The target was the XRE-family HTH domain of a DNA-binding transcriptional regulator from Bacillota.

Target sequence: MRDWLKEIRRQRGYTQEKVAELSNIQRAYYTMIESGNRNPSVSAAKAIGSALGFDWTIFFENKRNETKQNTTSAS

Starting minibinder sequence: MSKREIKREIRMLARFLDREYNRALAFALKNFSDGEEFRRNFIRLLEGLEPYYAREKELLGMLEAVEAAAAAAGIDDDDQ

The two are predicted to dock like this:
């Protein structure tokens, strides 16, 4: 589960459908990315970051010092 | 391509992309301890997968088109 992504989206007041529309990706694909069931392409990460106004490289940060991974077990 | 074949290709491609993503992640974690160096090299490795992600997007669009056409015609979909 990418809780950080969900929180950013909610702070902007957007639905998952709206973010997918702004990012020009399938809504199901965005939903899986946010839930942690799929990892975004570099292109998708850039588009999502642009749509929500955050640095897309966050998708690809080294998170070894955190308890969560990009492919969260909560899927 | 049939709806069934499209779904099968998407599933196979998603499995392949998941494996390759995790291989890139494992390589980057092993070889790059600095956060900036890790991120740059991980992204570079993932950029190699862009053609496969582009194919996945193409297949998803084909699936949407097939599903839209079936709905417009009133055909009962076979989704096995």
């Amino acid at each position: 589960m990418r809780d950080w992504l969900k929180e950013i989206r909610r702070q902007r007041g957007y639905t998952q459908e709206k973010v997918a529309e702004l990012s020009n990706i399938q809504r199901a694909y965005y939903t899986m990315i946010e839930s942690g069931n799929r990892n975004p392409s570099v292109s998708a990460a850039k588009a999502i970051g642009s749509a929500l106004g955050f640095d897309w490289t966050i998708f690809f940060e080294n998170k070894r010092n955190e308890t969560k991974q990009n492919t969260t077990s909560a899927s | 391509m049939s709806k069934r074949e499209i779904k099968r290709e998407i599933r196979m491609l998603a499995r392949f992309l998941d494996r390759e993503y995790n291989r890139a992640l494992a390589f980057a974690l092993k070889n790059f301890s600095d956060g900036e160096e890790f991120r740059r090299n991980f992204i570079r490795l993932l950029e190699g997968l862009e053609p496969y992600y582009a194919r996945e997007k193409e297949l998803l669009g084909m699936l949407e088109a097939v599903e839209a056409a079936a709905a417009a015609a009133g055909i009962d979909d076979d989704d096995q």

Every structure and every change in binding described here was predicted by a computational model, and none was measured.

## Round 1: E47L

The first edit, E47L, replaced a glutamate in the binder's second helix that lay against target V42. On a first look, it seemed neutral for predicted binding, so the starting design remained the reference, the best design so far. The leucine lay against V42 as well, suggesting that this contact needed side-chain carbons more than a charge.

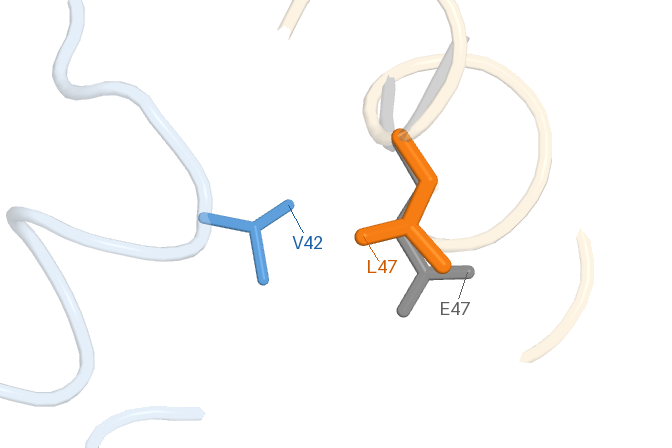
E47L beside target V42, with the old side chain in gray, the new one in orange and the target residue in blue. Here and below, any dashes link polar atoms that lie close in one sampled model; some don't hold up in repeat predictions, and the text doesn't count them.

## Round 2: E50D

Binder E50, in helix 2, hydrogen-bonded to target S43 and the backbone of V42. The verdict on E50D was that predicted binding worsened, and the edit was dropped. The aspartate only grazed V42. It kept the charge but was one methylene shorter, so it probably could not reach the hydrogen-bond donors.

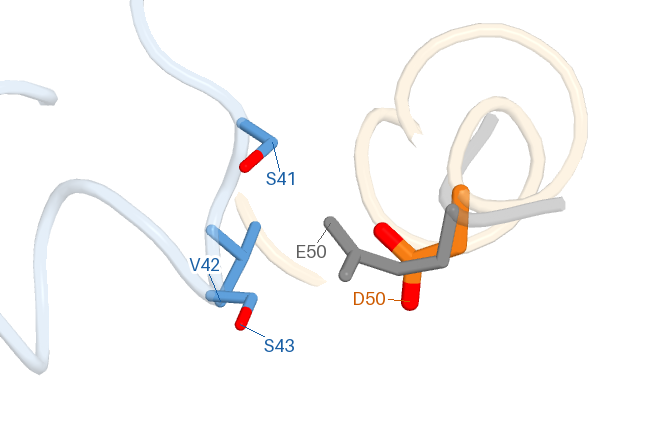
E50D beside target S41, V42 and S43.

## Round 3: Y21L

Binder Y21, in helix 1, rested against target N39. With Y21L swapped in, the design became a far weaker predicted binder and was set aside. The model could not place it on the target with confidence, so no new contacts could be read. The broad tyrosine ring may have provided support that leucine could not.

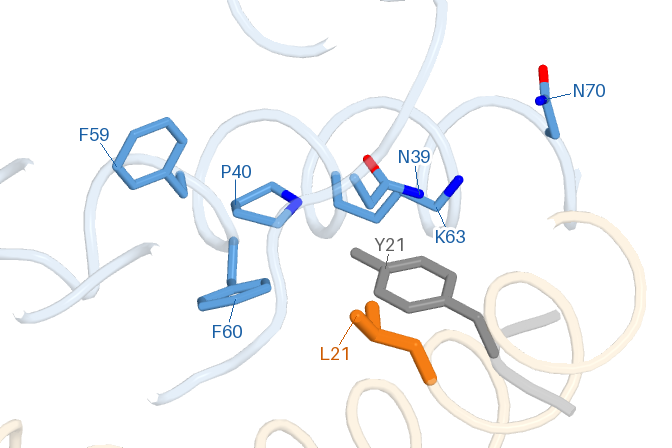
Y21L with nearby target residues, including N39, P40, F59 and F60.

## Round 4: E64K

E64K reversed the charge of a helix 2 residue that just brushed target Q26. The edit appeared to leave predicted binding about the same, and the reference stood. The lysine made no lasting contact with the target, so this position was probably too peripheral for its charge to matter.

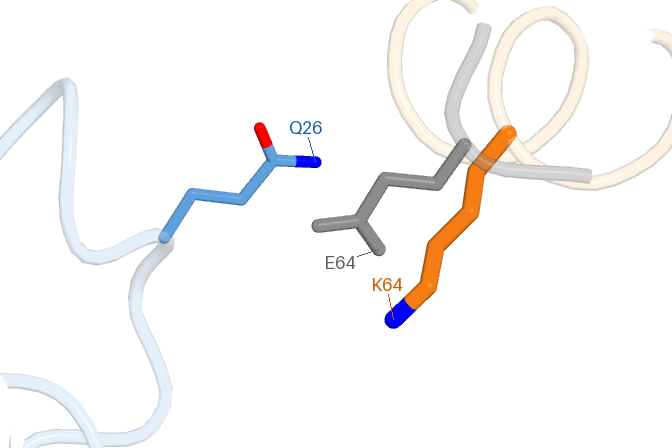
E64K beside target Q26.

## Round 5: K57Q

Binder K57, in helix 2, hydrogen-bonded to the backbone of target N24. For K57Q, the predicted verdict was improved binding, and the variant became the reference. The glutamine bonded to the backbone of target Q26 instead and nestled against I25, Q26 and Y29. A shorter, neutral side chain likely suited this partly nonpolar patch while still supplying a hydrogen bond.

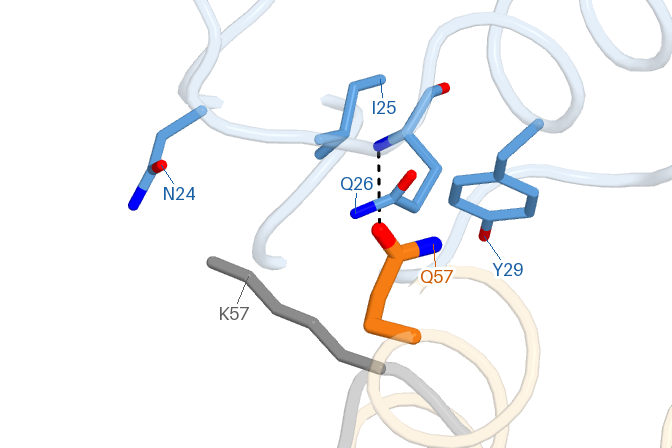
K57Q among target N24, I25, Q26 and Y29.

## Round 6: Y53N

Binder Y53, in helix 2, lay across target P40 and S41. With Y53N in place, the design was predicted to bind much like the reference, which was retained. The asparagine touched S41 but not P40, and binder E50 lost its bond to the target V42 backbone. The aromatic ring at position 53 thus appeared dispensable.

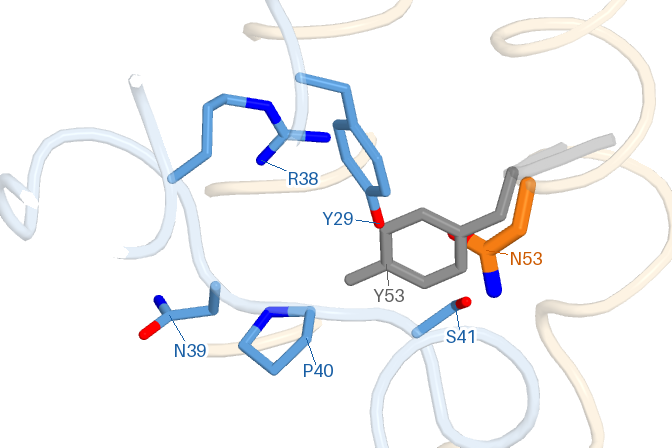
Y53N with target Y29 and the stretch from R38 to S41.

## Round 7: A14D and Y53D

Two aspartates entered together: A14D in helix 1, where alanine grazed target R38, and Y53D, where tyrosine covered target P40 and S41. The pair seemed to hurt predicted binding and was not kept.

Both aspartates formed salt bridges with R38. D53 touched S41 but not P40, and binder I43 lost contact with target T57. Two carboxylates sharing one arginine may not have repaid the cost of shedding their water, although neither edit could be blamed alone.

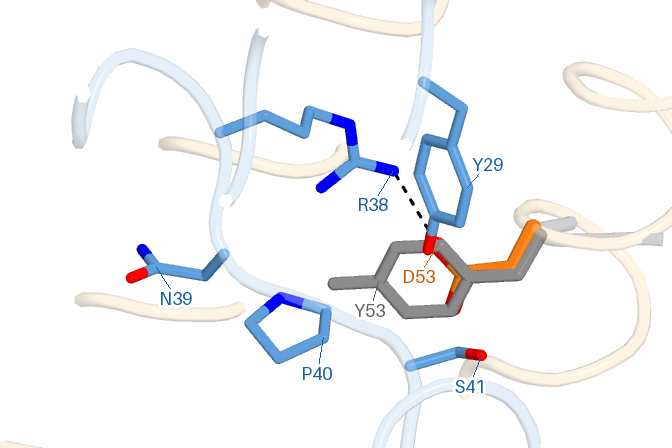
Y53D with target Y29, R38, N39, P40 and S41.

## Round 8: L29Y

Binder L29, in helix 1, leaned on target R64. The verdict on L29Y was that predicted binding held steady, so leucine stayed. The tyrosine touched target N62 and R64, with a backbone hydrogen bond to R64, while binder I43 lost target T57. The added contacts brought no clear benefit, perhaps because this end of the target was flexible.

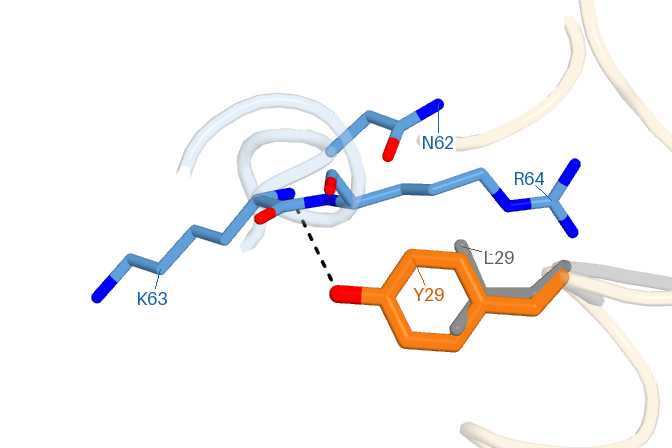
Binder edit L29Y beside target N62, K63 and R64.

## Round 9: E50H

In the reference, binder E50 hydrogen-bonded to the backbones of target V42 and S43 and to the S43 side chain. Swapping in E50H gave a weaker predicted binder, which was discarded. The histidine found no steady partner, and binder I43 lost target T57. Exposed backbone NH groups at the start of a helix favor a carboxylate, and the imidazole was probably a poor substitute at such a site.

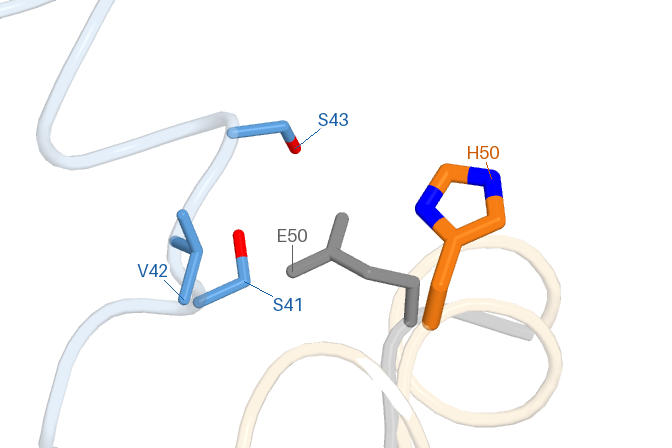
E50H beside target S41, V42 and S43.

## Round 10: E50D

E50D was tried again, now in the design carrying Q57, shortening the side chain that bonded to target V42 and S43. It appeared to hurt predicted binding, and glutamate was retained. The aspartate again only skimmed V42, and binder I43 lost target T57. The same result in a second background strengthened the inference that charge without reach was insufficient.

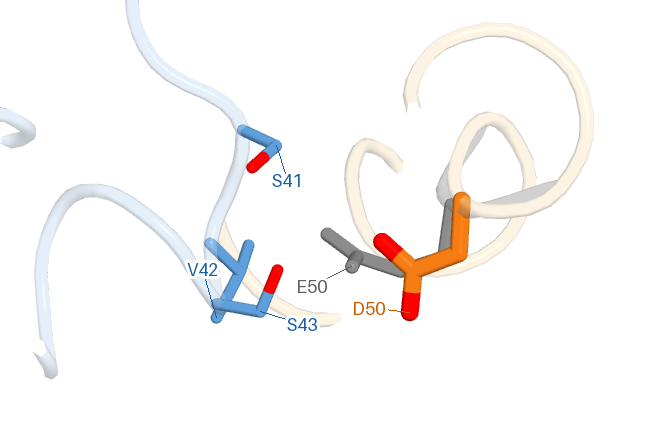
E50D with target residues S41 through S43.

## Round 11: E56W

Binder E56, in helix 2, formed a salt bridge with target R38, and E56W replaced it with a large aromatic residue. The predicted verdict was improved binding, making this the new reference.

The tryptophan packed against target Y29, M32 and R38, while binder D18 took up a salt bridge with R38. The gain plausibly came from covering nonpolar surface while the arginine kept an acidic partner. Binder I43 lost target T57 here too, so that loss was unlikely to explain the earlier setbacks by itself.

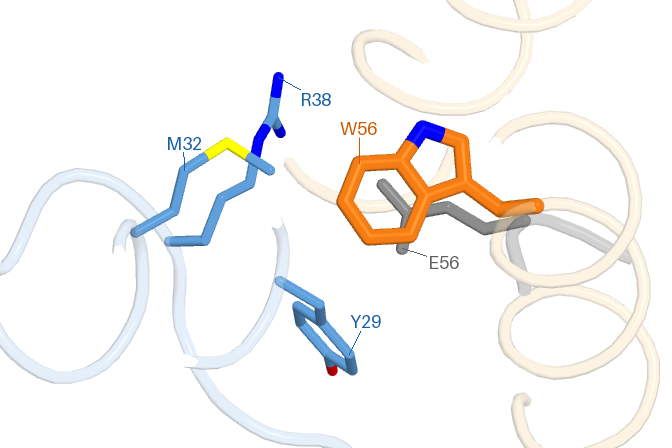
Binder edit E56W beside target Y29, M32 and R38.

## Round 12: Y53H

Binder Y53 now rested only on target S41. With Y53H swapped in, the design was expected to bind about as well as the reference, and the edit was not adopted. The histidine kept the S41 contact, again suggesting that tyrosine was not required.

Elsewhere, binder I43 regained target T57 and binder W56 lost target R38. Binder Q57 lost target I25 and exchanged one backbone-mediated hydrogen bond with Q26 for another.

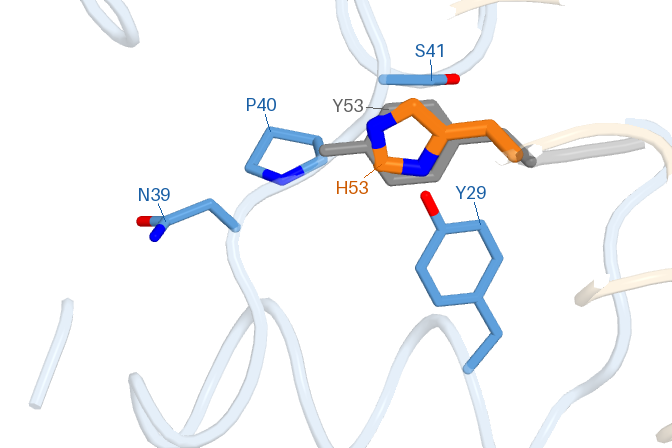
Y53H with target Y29, N39, P40 and S41.

## Round 13: E50Y

E50Y put an aromatic ring in place of the glutamate that bonded to target V42 and S43. It seemed to hurt predicted binding severely and was rejected. No reliable binding pose emerged. The likely cause was loss of the carboxylate's hydrogen bonds, perhaps compounded by the bulk of the ring.

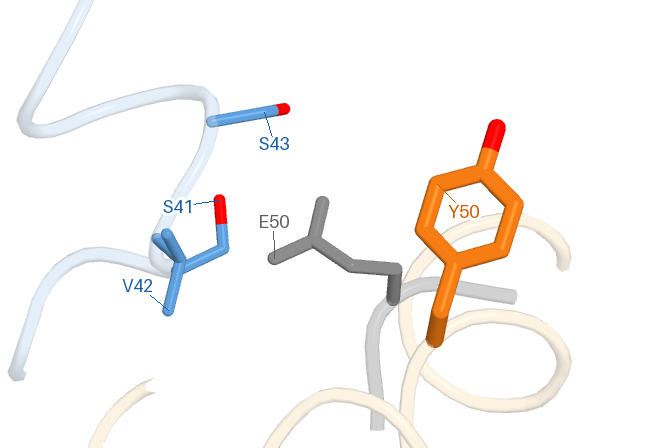
The E50Y variant laid onto the earlier design's pose, with target S41, V42 and S43.

## Round 14: Y53F and L60K

In helix 2, Y53F removed the hydroxyl from the residue touching target S41, and L60K replaced a leucine lying against target Q26. The verdict was that predicted binding worsened greatly, and neither edit was kept.

The modelled complex was too uncertain for its contacts to explain the result. Because position 53 had tolerated asparagine and histidine, the new charge at position 60 was the likelier cause, but no variant tested it alone.

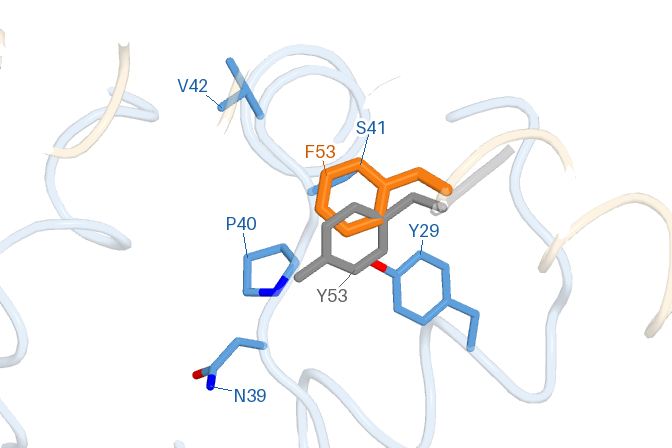
Y53F, with the variant laid onto the earlier design's pose, near target Y29, N39, P40, S41 and V42.

## Round 15: L25Y and W56Y

Binder L25, in helix 1, had no stable target contact, whereas binder W56 covered target Y29, M32 and R38. With L25Y and W56Y swapped in, the design became a stronger predicted binder, and both edits passed into the reference.

Y25 lightly touched target N62, and Y56 kept all the tryptophan's partners. The smaller ring may have fitted the patch more comfortably, or Y25 may have helped at the edge; the contacts did not settle which.

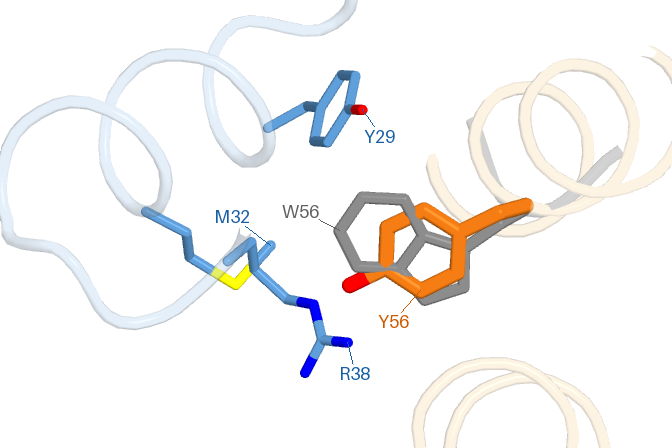
W56Y beside target Y29, M32 and R38, with the old binder laid onto the new pose.

## Round 16: F38L and F42D

F38L and F42D replaced two helix 2 phenylalanines that sat against target N62 and F60, respectively. Together they appeared to damage predicted binding badly, and the reference was unchanged.

L38 made no persistent contact, D42 scarcely reached F60, and binder R39 lost F60 as well. New contacts from binder Y21, Y53 and Q57 to target F60, Y29 and Q26, respectively, did not compensate. Putting a charge beside the hydrophobic F60 was probably costly, though its effect could not be separated from that of F38L.

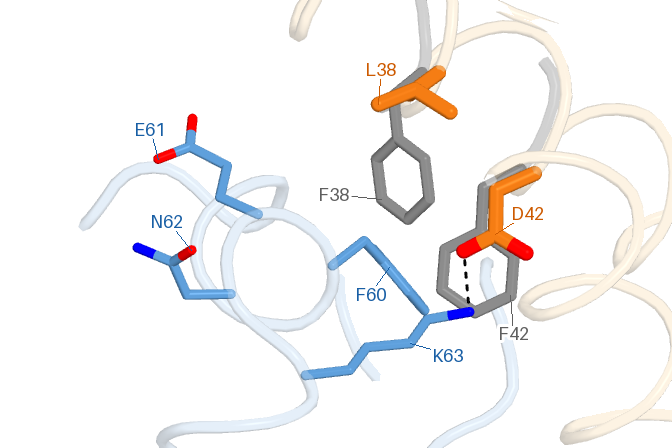
F38L and F42D beside target F60, E61, N62 and K63.

## Round 17: E50N

E50N substituted a shorter, neutral amide for the carboxylate bonded to target V42 and S43. The predicted verdict was worse binding, so E50 stayed. The asparagine made only glancing contact with target S41, V42 and S43. Although capable of hydrogen bonding, it apparently lacked the reach, and perhaps the charge, that this site favored.

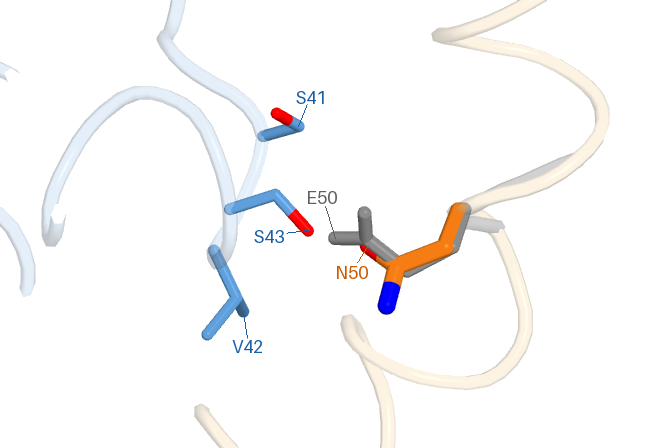
E50N beside target S41, V42 and S43.

## Round 18: D18T and I75V

Binder D18, in helix 1, formed a salt bridge with target R38, while I75 lay in a binder loop with no consistent target contact. With D18T and I75V swapped in, predicted binding stayed close to that of the reference, and neither was carried forward. T18 hydrogen-bonded to R38, possibly standing in for the salt bridge, and V75 still had no regular partner.

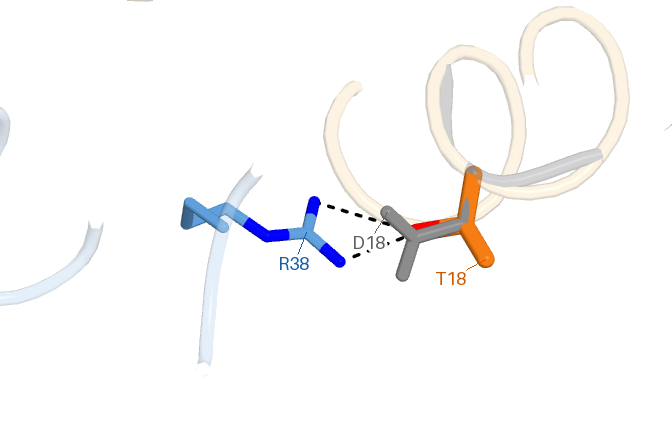
D18T beside target R38.

## What the target wanted from a binder

The best design was the reference from round 15. It differed from the start by L25Y, E56Y and K57Q, and was predicted to bind far better, with a confidently modelled interface.

Final sequence: MSKREIKREIRMLARFLDREYNRAYAFALKNFSDGEEFRRNFIRLLEGLEPYYARYQELLGMLEAVEAAAAAAGIDDDDQ

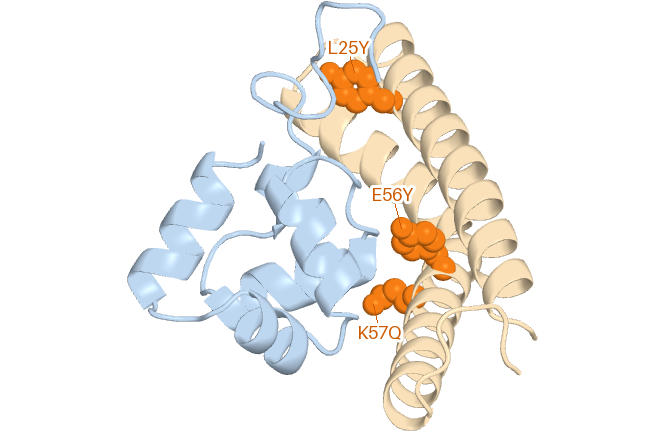
The whole final complex, with the target in pale blue, the binder in pale orange and the side chains that differ from the start as orange spheres.

The predictions favored glutamate at binder position 50, where it reached target V42 and S43. They also favored glutamine at 57 against target I25, Q26 and Y29, an aromatic ring at 56 over target Y29, M32 and R38, and tyrosine over leucine at 21 beside target N39. Binder R39, F42, I43 and L46 formed a largely nonpolar seat for target F60, although only a paired edit probed it. Binder positions 47, 53, 29 and 64 tolerated the single edits tried, and either aspartate or threonine at 18 could partner target R38.

The predictions argued against replacing binder E50, even with aspartate, and against removing the ring at 21. With less certainty about the individual edits, they also disfavored crowding target R38 with aspartates at binder positions 14 and 53, pairing L60K with Y53F, and trading the phenylalanines at 38 and 42 for leucine and aspartate.